Minibinder variants against proteasome assembly chaperone 4

Target, proteasome assembly chaperone 4: MEESRAAADADVSLHNFSARLWEQLVHFHVMRLTDSLFLWVGATPHLRNLAVAMCSRYDPIPVCTSLFGDTSDTTSTGLAQRLARKTSKQVFVSYNLSNTDSNFTLLVENRIKEEMETFPEKF

Starting binder: NDDAGLSPEQRFDKHFLKILRQLYPIGKGIAPRLRQIAKDLKAAVDRLEAEGDDPEALIKTEHAYDFYNRFYFQTLKLVALLKLVLDANA

Predicted complex (target, then binder):
Amino acid sequence: MEESRAAADADVSLHNFSARLWEQLVHFHVMRLTDSLFLWVGATPHLRNLAVAMCSRYDPIPVCTSLFGDTSDTTSTGLAQRLARKTSKQVFVSYNLSNTDSNFTLLVENRIKEEMETFPEKF
Amino acid sequence: NDDAGLSPEQRFDKHFLKILRQLYPIGKGIAPRLRQIAKDLKAAVDRLEAEGDDPEALIKTEHAYDFYNRFYFQTLKLVALLKLVLDANA
């Protein structure tokens, strides 16, 4: 009984939402694991990049790094670091919109945080 | 076109699965690199402990080992769960 529930609770939750930000329809895909989170942000189903951030036991600022993609674009690493700090989880982020304006990416991040408040169990 | 008969929610699920199918092989490729990084850091810790003449370097290397070792195992868990999700939706 407990093994069956633990196996099902191997802890995958998939969550999708969308928002219109600055006349762009933005899609969000979240895969929640027990101690990690994958967040995809974009319009078409393309995986352009991947960043990861994870809290250290010794430093309150999460360590982040780019796993692949254009390293001159810090949008995914920055978002991963801030979300890892907020959630205390290992966070993978893939940001796949061409618009990397800081005001726009702030709207993206705020929409994610808003969803975290409404559906905390999905994160 | 089968997409034309899908609800908006079913299109989102199909869209997400396409992304996860792209993520899975990347995770599989990263995992052995993380294992090697952790092994190299463990070897460096062992050398620094044996020499005993640079305690600041030992501490920094132990912290890096701890981080990459945890990163490796969490990446293995991610890859395993991705496979589970993808197999269930094949």
């Amino acid at each position: 009984m407990e093994e069956s529930r633990a196996a099902a609770d191997a802890d995958v939750s998939l969550h999708n939402f969308s928002a219109r930000l600055w006349e762009q329809l933005v899609h969000f895909h979240v895969m929640r694991l027990t101690d990690s989170l994958f967040l995809w942000v974009g319009a078409t189903p393309h995986l352009r990049n991947l960043a990861v951030a994870m809290c250290s036991r010794y430093d309150p600022i999460p360590v982040c790094t780019s796993l692949f993609g254009d390293t001159s674009d810090t949008t995914s690493t920055g978002l991963a670091q801030r979300l890892a700090r907020k959630t205390s989880k290992q966070v993978f982020v893939s940001y796949n919109l061409s618009n990397t304006d800081s005001n726009f990416t702030l709207l993206v991040e705020n929409r994610i945080k808003e969803e975290m408040e409404t559906f905390p169990e999905k994160f | 076109n089968d997409d034309a008969g899908l609800s908006p929610e079913q299109r989102f699920d199909k869209h997400f699965l396409k992304i996860l199918r792209q993520l899975y092989p990347i995770g599989k490729g990263i995992a052995p690199r993380l294992r090697q990084i952790a092994k190299d850091l463990k070897a460096a810790v062992d050398r620094l402990e044996a020499e005993g003449d640079d305690p600041e370097a030992l501490i920094k290397t132990e912290h890096a080992y701890d981080f990459y070792n945890r990163f490796y195992f969490q990446t293995l868990k991610l890859v395993a769960l991705l496979k589970l999700v993808l197999d269930a939706n094949a």

Every structure and every effect on binding described here comes from computation, not from experiment.

Trial 1. The starting binder is the first parent sequence. In its first helix, Phe16 rests against target Leu14, His29, Val30, Met31 and Phe38. What does F16Y do? Result: The edit is predicted to be tolerated, without a gain, so the parent sequence stays. Tyr16 hydrogen-bonds to the backbone of target Val30 and Met31 and reaches Asn16, but leaves Phe38. The new bonds may only repay the cost of burying a hydroxyl group.

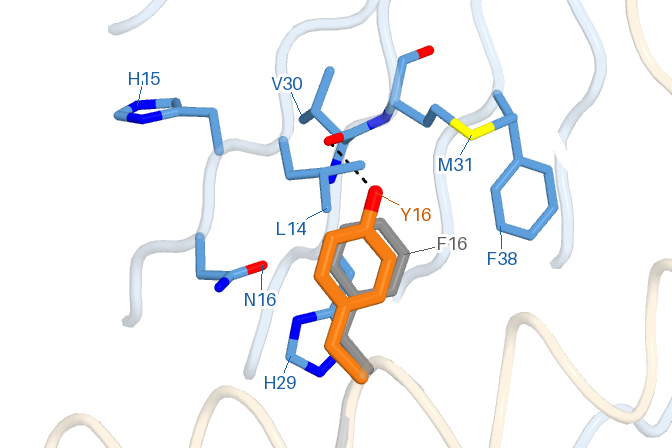
F16Y, with the old side chain in gray, the new one in orange and target residues, including His29, Val30, Met31 and Phe38, in blue. Only one of the repeated predictions is pictured each time, with dashes for its possible hydrogen bonds; the text goes by what most predictions agree on, which may be fewer bonds.

Trial 2. Binder Leu23, in the first helix, sits among target Phe38, Leu47 and Leu50. How does L23H fare? Result: It ranks far worse and is dropped. The complex cannot be modelled reliably, so the new contacts are unknown, but a polar ring probably suits this hydrophobic patch poorly.

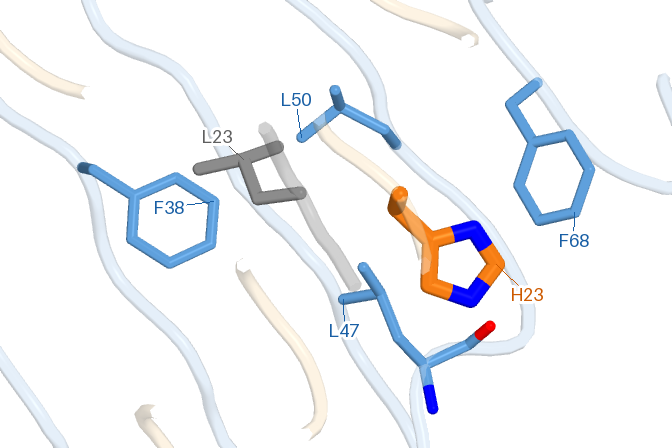
L23H beside target Phe38, Leu47, Leu50 and Phe68.

Trial 3. In the first helix, binder Asp13 hydrogen-bonds to target Asn16, and binder Gln22 to the backbone of target Pro45 and Leu47. In the second, Phe71 touches target Val52. What follows from combining D13F, Q22N and F71N? Result: The variant is predicted to bind worse and is set aside. Phe13 meets target Leu14 and Asn22 still touches target Leu47, but the hydrogen bonds from both positions are gone. Asn71 stays against target Val52 and bonds to Gln90. The lost bonds may explain the decline, though no single edit can be blamed.

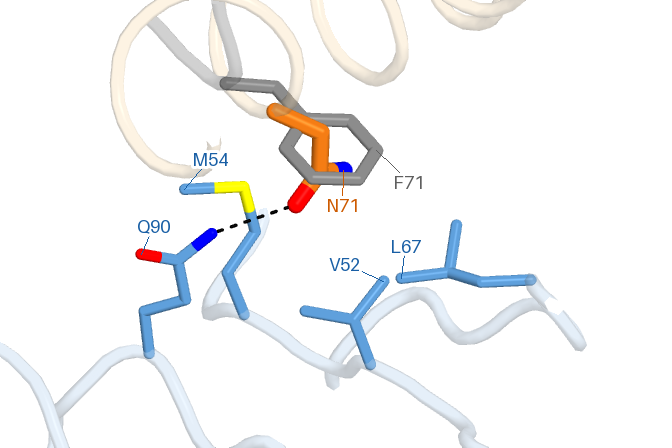
F71N with target Val52, Met54, Leu67 and Gln90.

Trial 4. Lys77, in the binder's second helix, only grazes target Thr34 and Asp35. Does K77R change the ranking? Result: The ranking is about the same, and the parent sequence stands. Arg77 forms a salt bridge with target Asp11 and a hydrogen bond with Thr34. Such pairings may add little at the edge of an interface, where water competes for them.

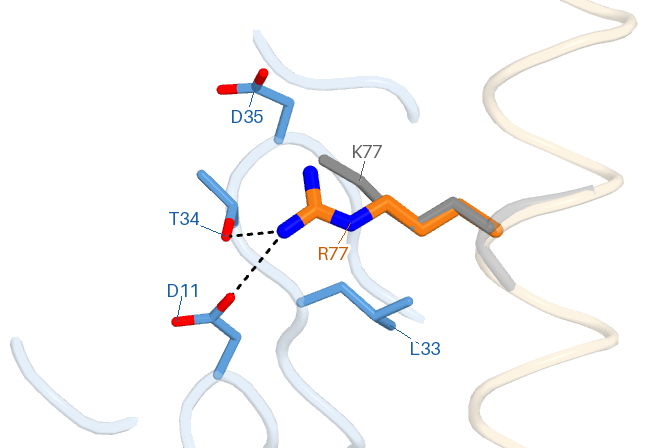
K77R near target Asp11, Leu33, Thr34 and Asp35.

Trial 5. Binder Ile19, in the first helix, lies against target His29, Phe38, Trp40 and Pro45. What is the effect of I19V? Result: Predicted binding hardly moves, and the edit is not kept. Val19 gives up target His29 but holds Phe38, Trp40 and Pro45, which suggests that a smaller branched side chain covers the important part of this surface.

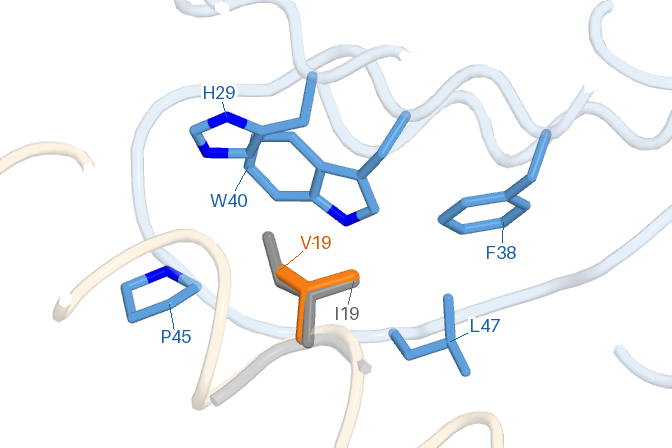
I19V among target His29, Phe38, Trp40, Pro45 and Leu47.

Trial 6. L23Y replaces the binder leucine that contacts target Phe38, Leu47 and Leu50. How does tyrosine compare? Result: The edit is predicted to be severely damaging, so Leu23 remains. No dependable binding arrangement emerges. Taken with histidine, the outcome suggests that this site prefers an aliphatic side chain to a rigid ring carrying a polar group.

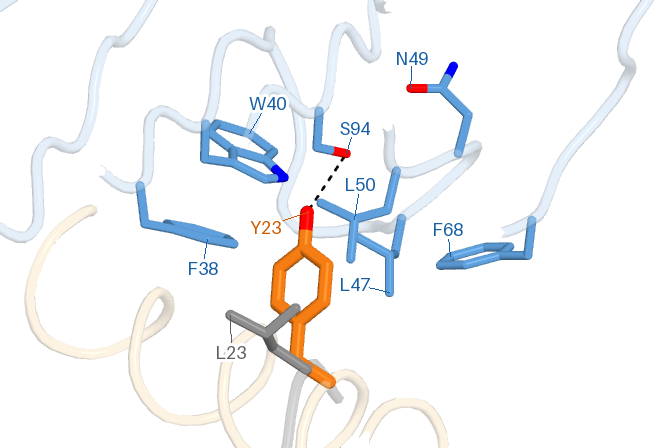
L23Y with nearby target residues, including Phe38, Trp40, Leu47 and Leu50.

Trial 7. Asp66, in the binder's second helix, forms a salt bridge with target Arg57. What happens with D66W? Result: It is predicted to diminish binding and is rejected. Trp66 lies against target Arg57 but has no negative charge to offer, and that contact probably fails to make up for the lost pairing.

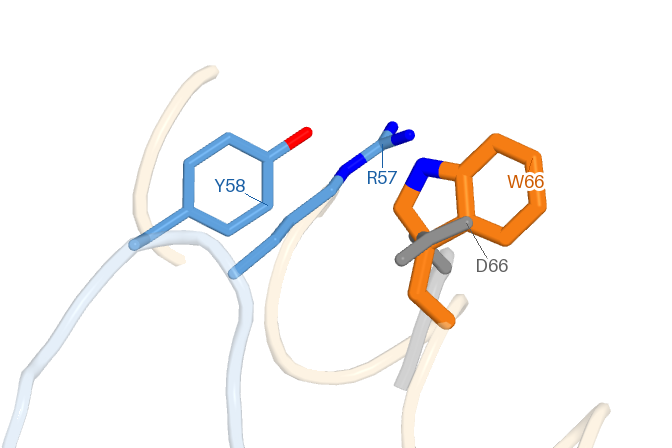
D66W next to target Arg57 and Tyr58.

Trial 8. Late in the second helix, binder Leu82 touches target Met31. Where does L82R rank? Result: Far worse than the parent sequence, which is retained. The binder cannot be placed on the target with confidence. A likely cause is that arginine brings a long, charged side chain up to a nonpolar surface.

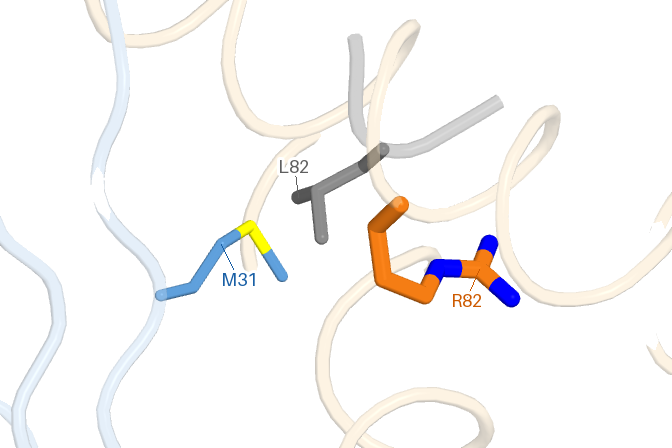
L82R beside target Met31.

Trial 9. Binder Gln74, in the second helix, leans on target Gln90. What does Q74A do? Result: It is predicted to boost binding greatly, and this variant becomes the parent sequence. Ala74 contacts target Phe92. Elsewhere, binder Leu34 reaches target Leu67, while binder Asp66 hydrogen-bonds to target Tyr58 and binder Phe67 touches the same ring. Contacts of binder Ile19 with target Phe38 and binder Phe67 with target Met54 disappear. A small nonpolar residue plausibly lets the helix settle against the target's strands where the longer, polar glutamine does not.

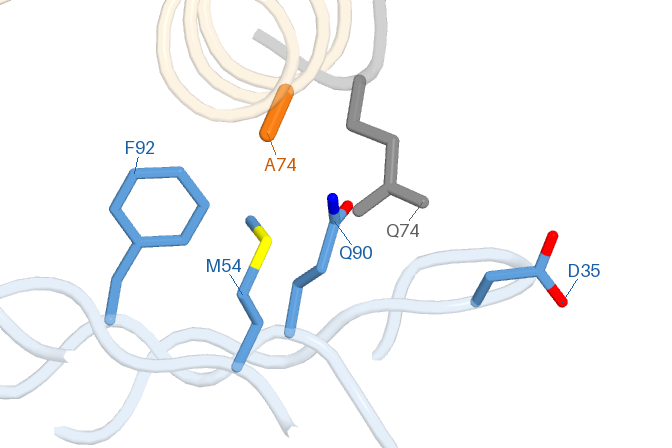
Q74A with target Asp35, Met54, Gln90 and Phe92.

Trial 10. In the new parent sequence, Phe12 of the first helix lies over target Asn16 and His27. How does F12Q fare? Result: The edit is predicted to be advantageous and is carried forward. Gln12 touches target Asn16 and His29 and hydrogen-bonds to His27, which binder His15 now also contacts. A flexible side chain may fit this polar stretch of strand better than a bulky ring.

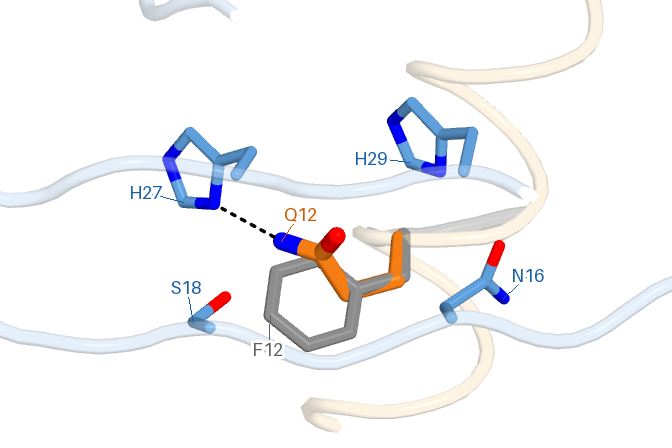
F12Q facing target Asn16, Ser18, His27 and His29.

Trial 11. Binder Arg70, in the second helix, touches target Met54 and sits near the like charge of target Arg57. What comes of R70V? Result: The variant ranks about level with the parent sequence and is not adopted. Val70 keeps target Met54 and adds Gln90. Any relief from charge repulsion may be small, or offset by the loss of the long side chain.

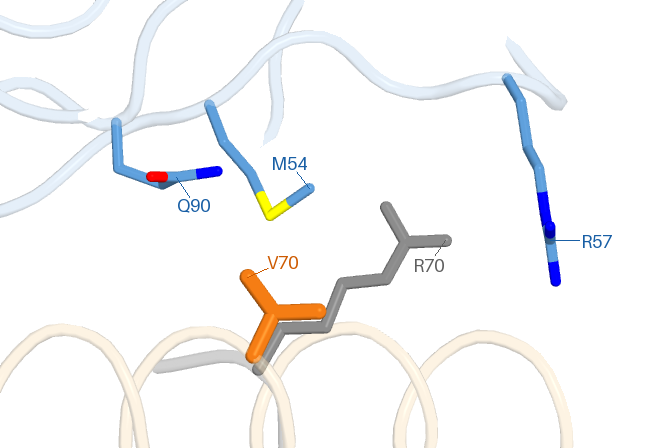
R70V near target Met54, Arg57 and Gln90.

Trial 12. L82A shortens the binder leucine that meets target Met31. Does predicted binding change? Result: Very little, and the parent sequence is unaltered. Ala82 scarcely reaches target Met31. Binder Ile19 gains target His29 and binder Leu78 gains target Phe38, while binder Leu20 and Leu23 lose target Phe38 and Leu50, respectively. Leucine's contact at position 82 appears dispensable.

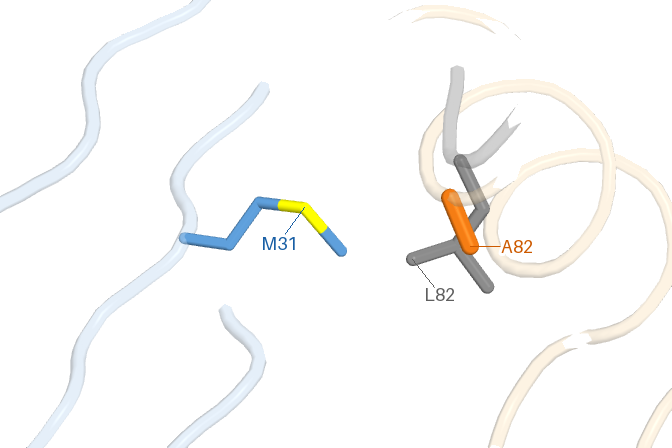
L82A and target Met31.

Trial 13. L82I instead moves the branch point of that same binder side chain next to target Met31. What is the outcome? Result: Isoleucine is predicted to be tolerated but brings no advantage, so Leu82 stays. Ile82 only brushes target Met31; binder Leu78 again gains target Phe38, and binder Leu23 loses target Leu50. The arginine penalty therefore probably reflects added charge or length more than a missing leucine.

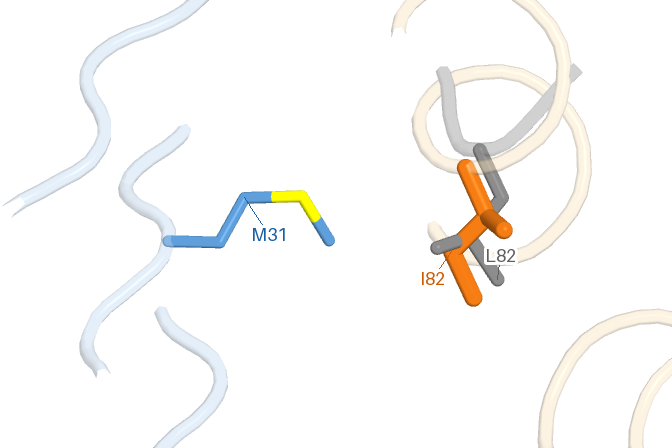
L82I alongside target Met31.

Trial 14. Binder Ile19 now touches target Trp40 and Pro45, binder Leu23 touches target Phe38, Leu47 and Leu50, and binder Phe67 touches target Ser56, Tyr58 and Val63. How do I19W, L23Y and F67A fare together? Result: They are predicted to impair binding sharply and are discarded. Trp19 meets target His29, Phe38 and Trp40, Tyr23 keeps leucine's partners, and Ala67 retains only target Val63. Binder Gln22 loses its bond to the backbone of target Leu47, and binder Gln12 switches its bond from target His27 to Ser18. Given trial 6, L23Y could account for the decline, leaving the effects of the other edits unresolved.

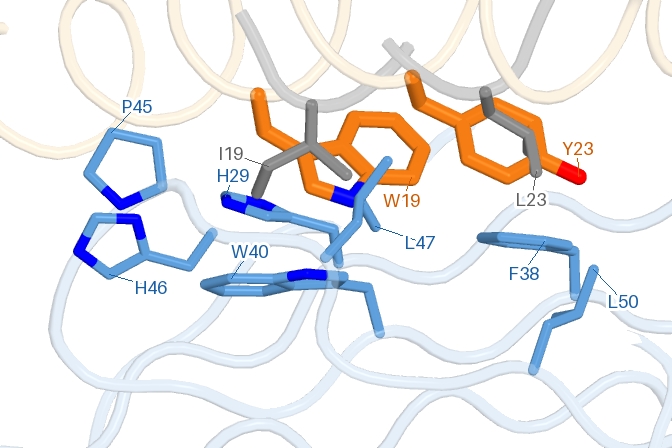
I19W and L23Y amid target residues including Phe38, Trp40, Leu47 and Leu50.

Trial 15. Binder Gln12 contacts target Asn16 and His29 and hydrogen-bonds to His27. What does Q12M do? Result: The variant is predicted to bind about as well, and Gln12 is kept. Met12 lies against target Asn16 and His27 without the hydrogen bond. The gain in trial 10 may thus owe more to replacing the ring with a flexible chain than to that bond.

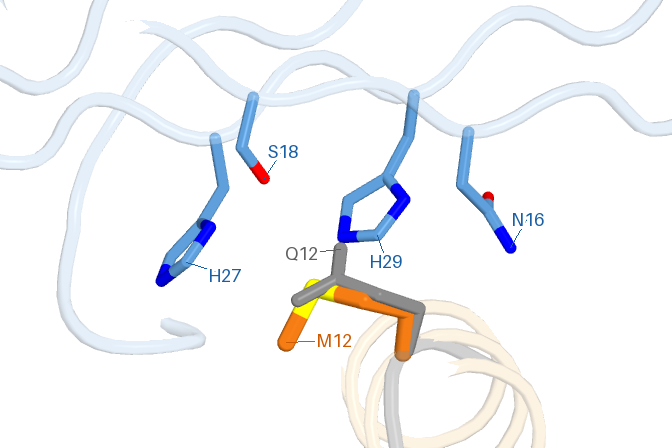
Q12M with target Asn16, Ser18, His27 and His29.

Trial 16. In the second helix, binder Phe71 now spans target Val52 to Met54 and Val63 to Thr65. Binder Leu81 touches target Val12 and Leu33, and binder Leu82 touches target Met31. What follows from F71A, L81A and L82A together? Result: The combination ranks better and becomes the parent sequence. Ala71 and Ala82 make only marginal contact, while Ala81 keeps leucine's partners and adds target Met31. Binder Ile19 gains target His29 and Phe38, and binder Phe67 gains target Cys64, although binder His15, Leu20 and Leu23 each lose some contact. Smaller side chains may let the helices seat more comfortably. L82A alone is neutral, but the benefit cannot be assigned to any one edit.

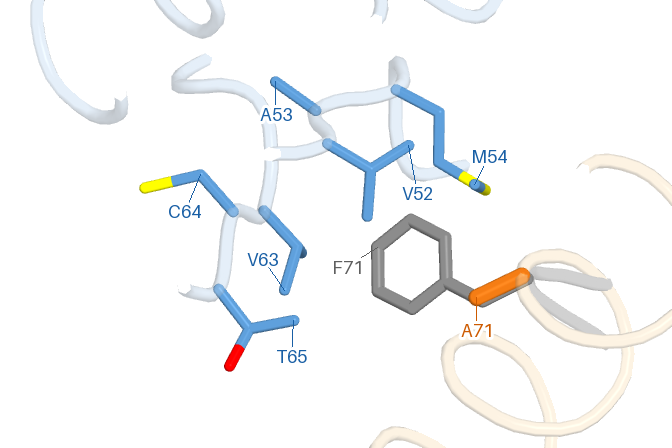
F71A opposite target Val52, Ala53, Met54, Val63, Cys64 and Thr65.

Trial 17. Along the first helix, binder Asp13 hydrogen-bonds to target Asn16, binder Ile19 contacts target His29, Phe38, Trp40 and Pro45, and binder Ile30 touches target Leu67. How does the set D13M, I19V and I30V rank? Result: About the same, so the parent sequence stands. Met13 trades the hydrogen bond for contact with target Leu14, Val19 loses only target His29, and Val30 still reaches target Leu67. Binder Ile26 gains target Leu47, while binder Gln12 loses its bond to target His27 and binder Ala81 leaves target Val12. These changes may each be minor, or they may cancel.

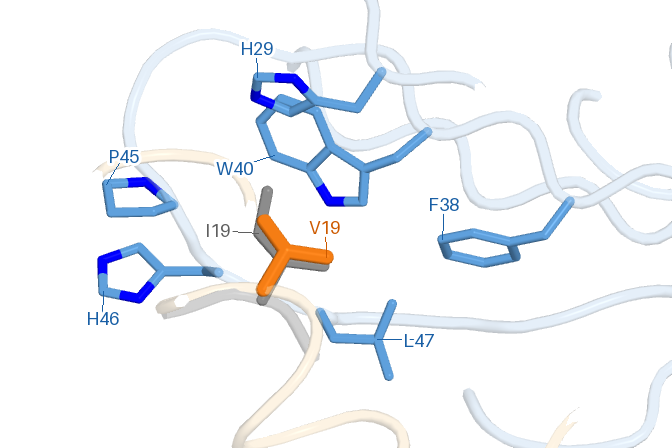
I19V with target residues including His29, Phe38, Trp40 and Pro45.

The best design overall is the variant from trial 16, carrying F12Q, F71A, Q74A, L81A and L82A. It ranks far better than the starting binder, and its interface is modelled with confidence.

Final binder: NDDAGLSPEQRQDKHFLKILRQLYPIGKGIAPRLRQIAKDLKAAVDRLEAEGDDPEALIKTEHAYDFYNRAYFATLKLVAAAKLVLDANA

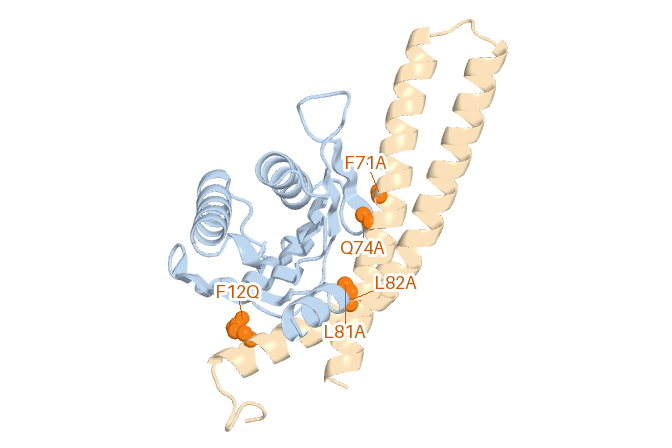
The whole final complex, with the target in pale blue, the binder in pale orange and the side chains that differ from the start as orange spheres.

The predictions favor a first helix that covers the target's hydrophobic surface around Met31, Phe38, Trp40 and Leu47. On the binder, that means an aromatic residue at 16, isoleucine or valine at 19 and, most clearly, leucine at 23. Binder His15 and Gln22 add hydrogen bonds to the backbone of the neighboring target loop, though neither is tested alone. At binder position 12, flexible glutamine or methionine is preferred to phenylalanine.

On the second helix, the predictions favor small side chains at several positions facing the target: above all alanine at 74, against target Phe92, and also alanines at 71, 81 and 82 as a group. Binder Phe67 and Leu78 supply the larger hydrophobic contacts. Aspartate is preferred to tryptophan at 66, although in the final model it rests against target Tyr58 and no longer pairs with Arg57.

The binder changes to avoid are histidine or tyrosine at 23, arginine at 82, tryptophan at 66, and the combination of D13F, Q22N and F71N. Extra polar contacts, such as those from Tyr16 or Arg77, are not enough by themselves to improve predicted binding.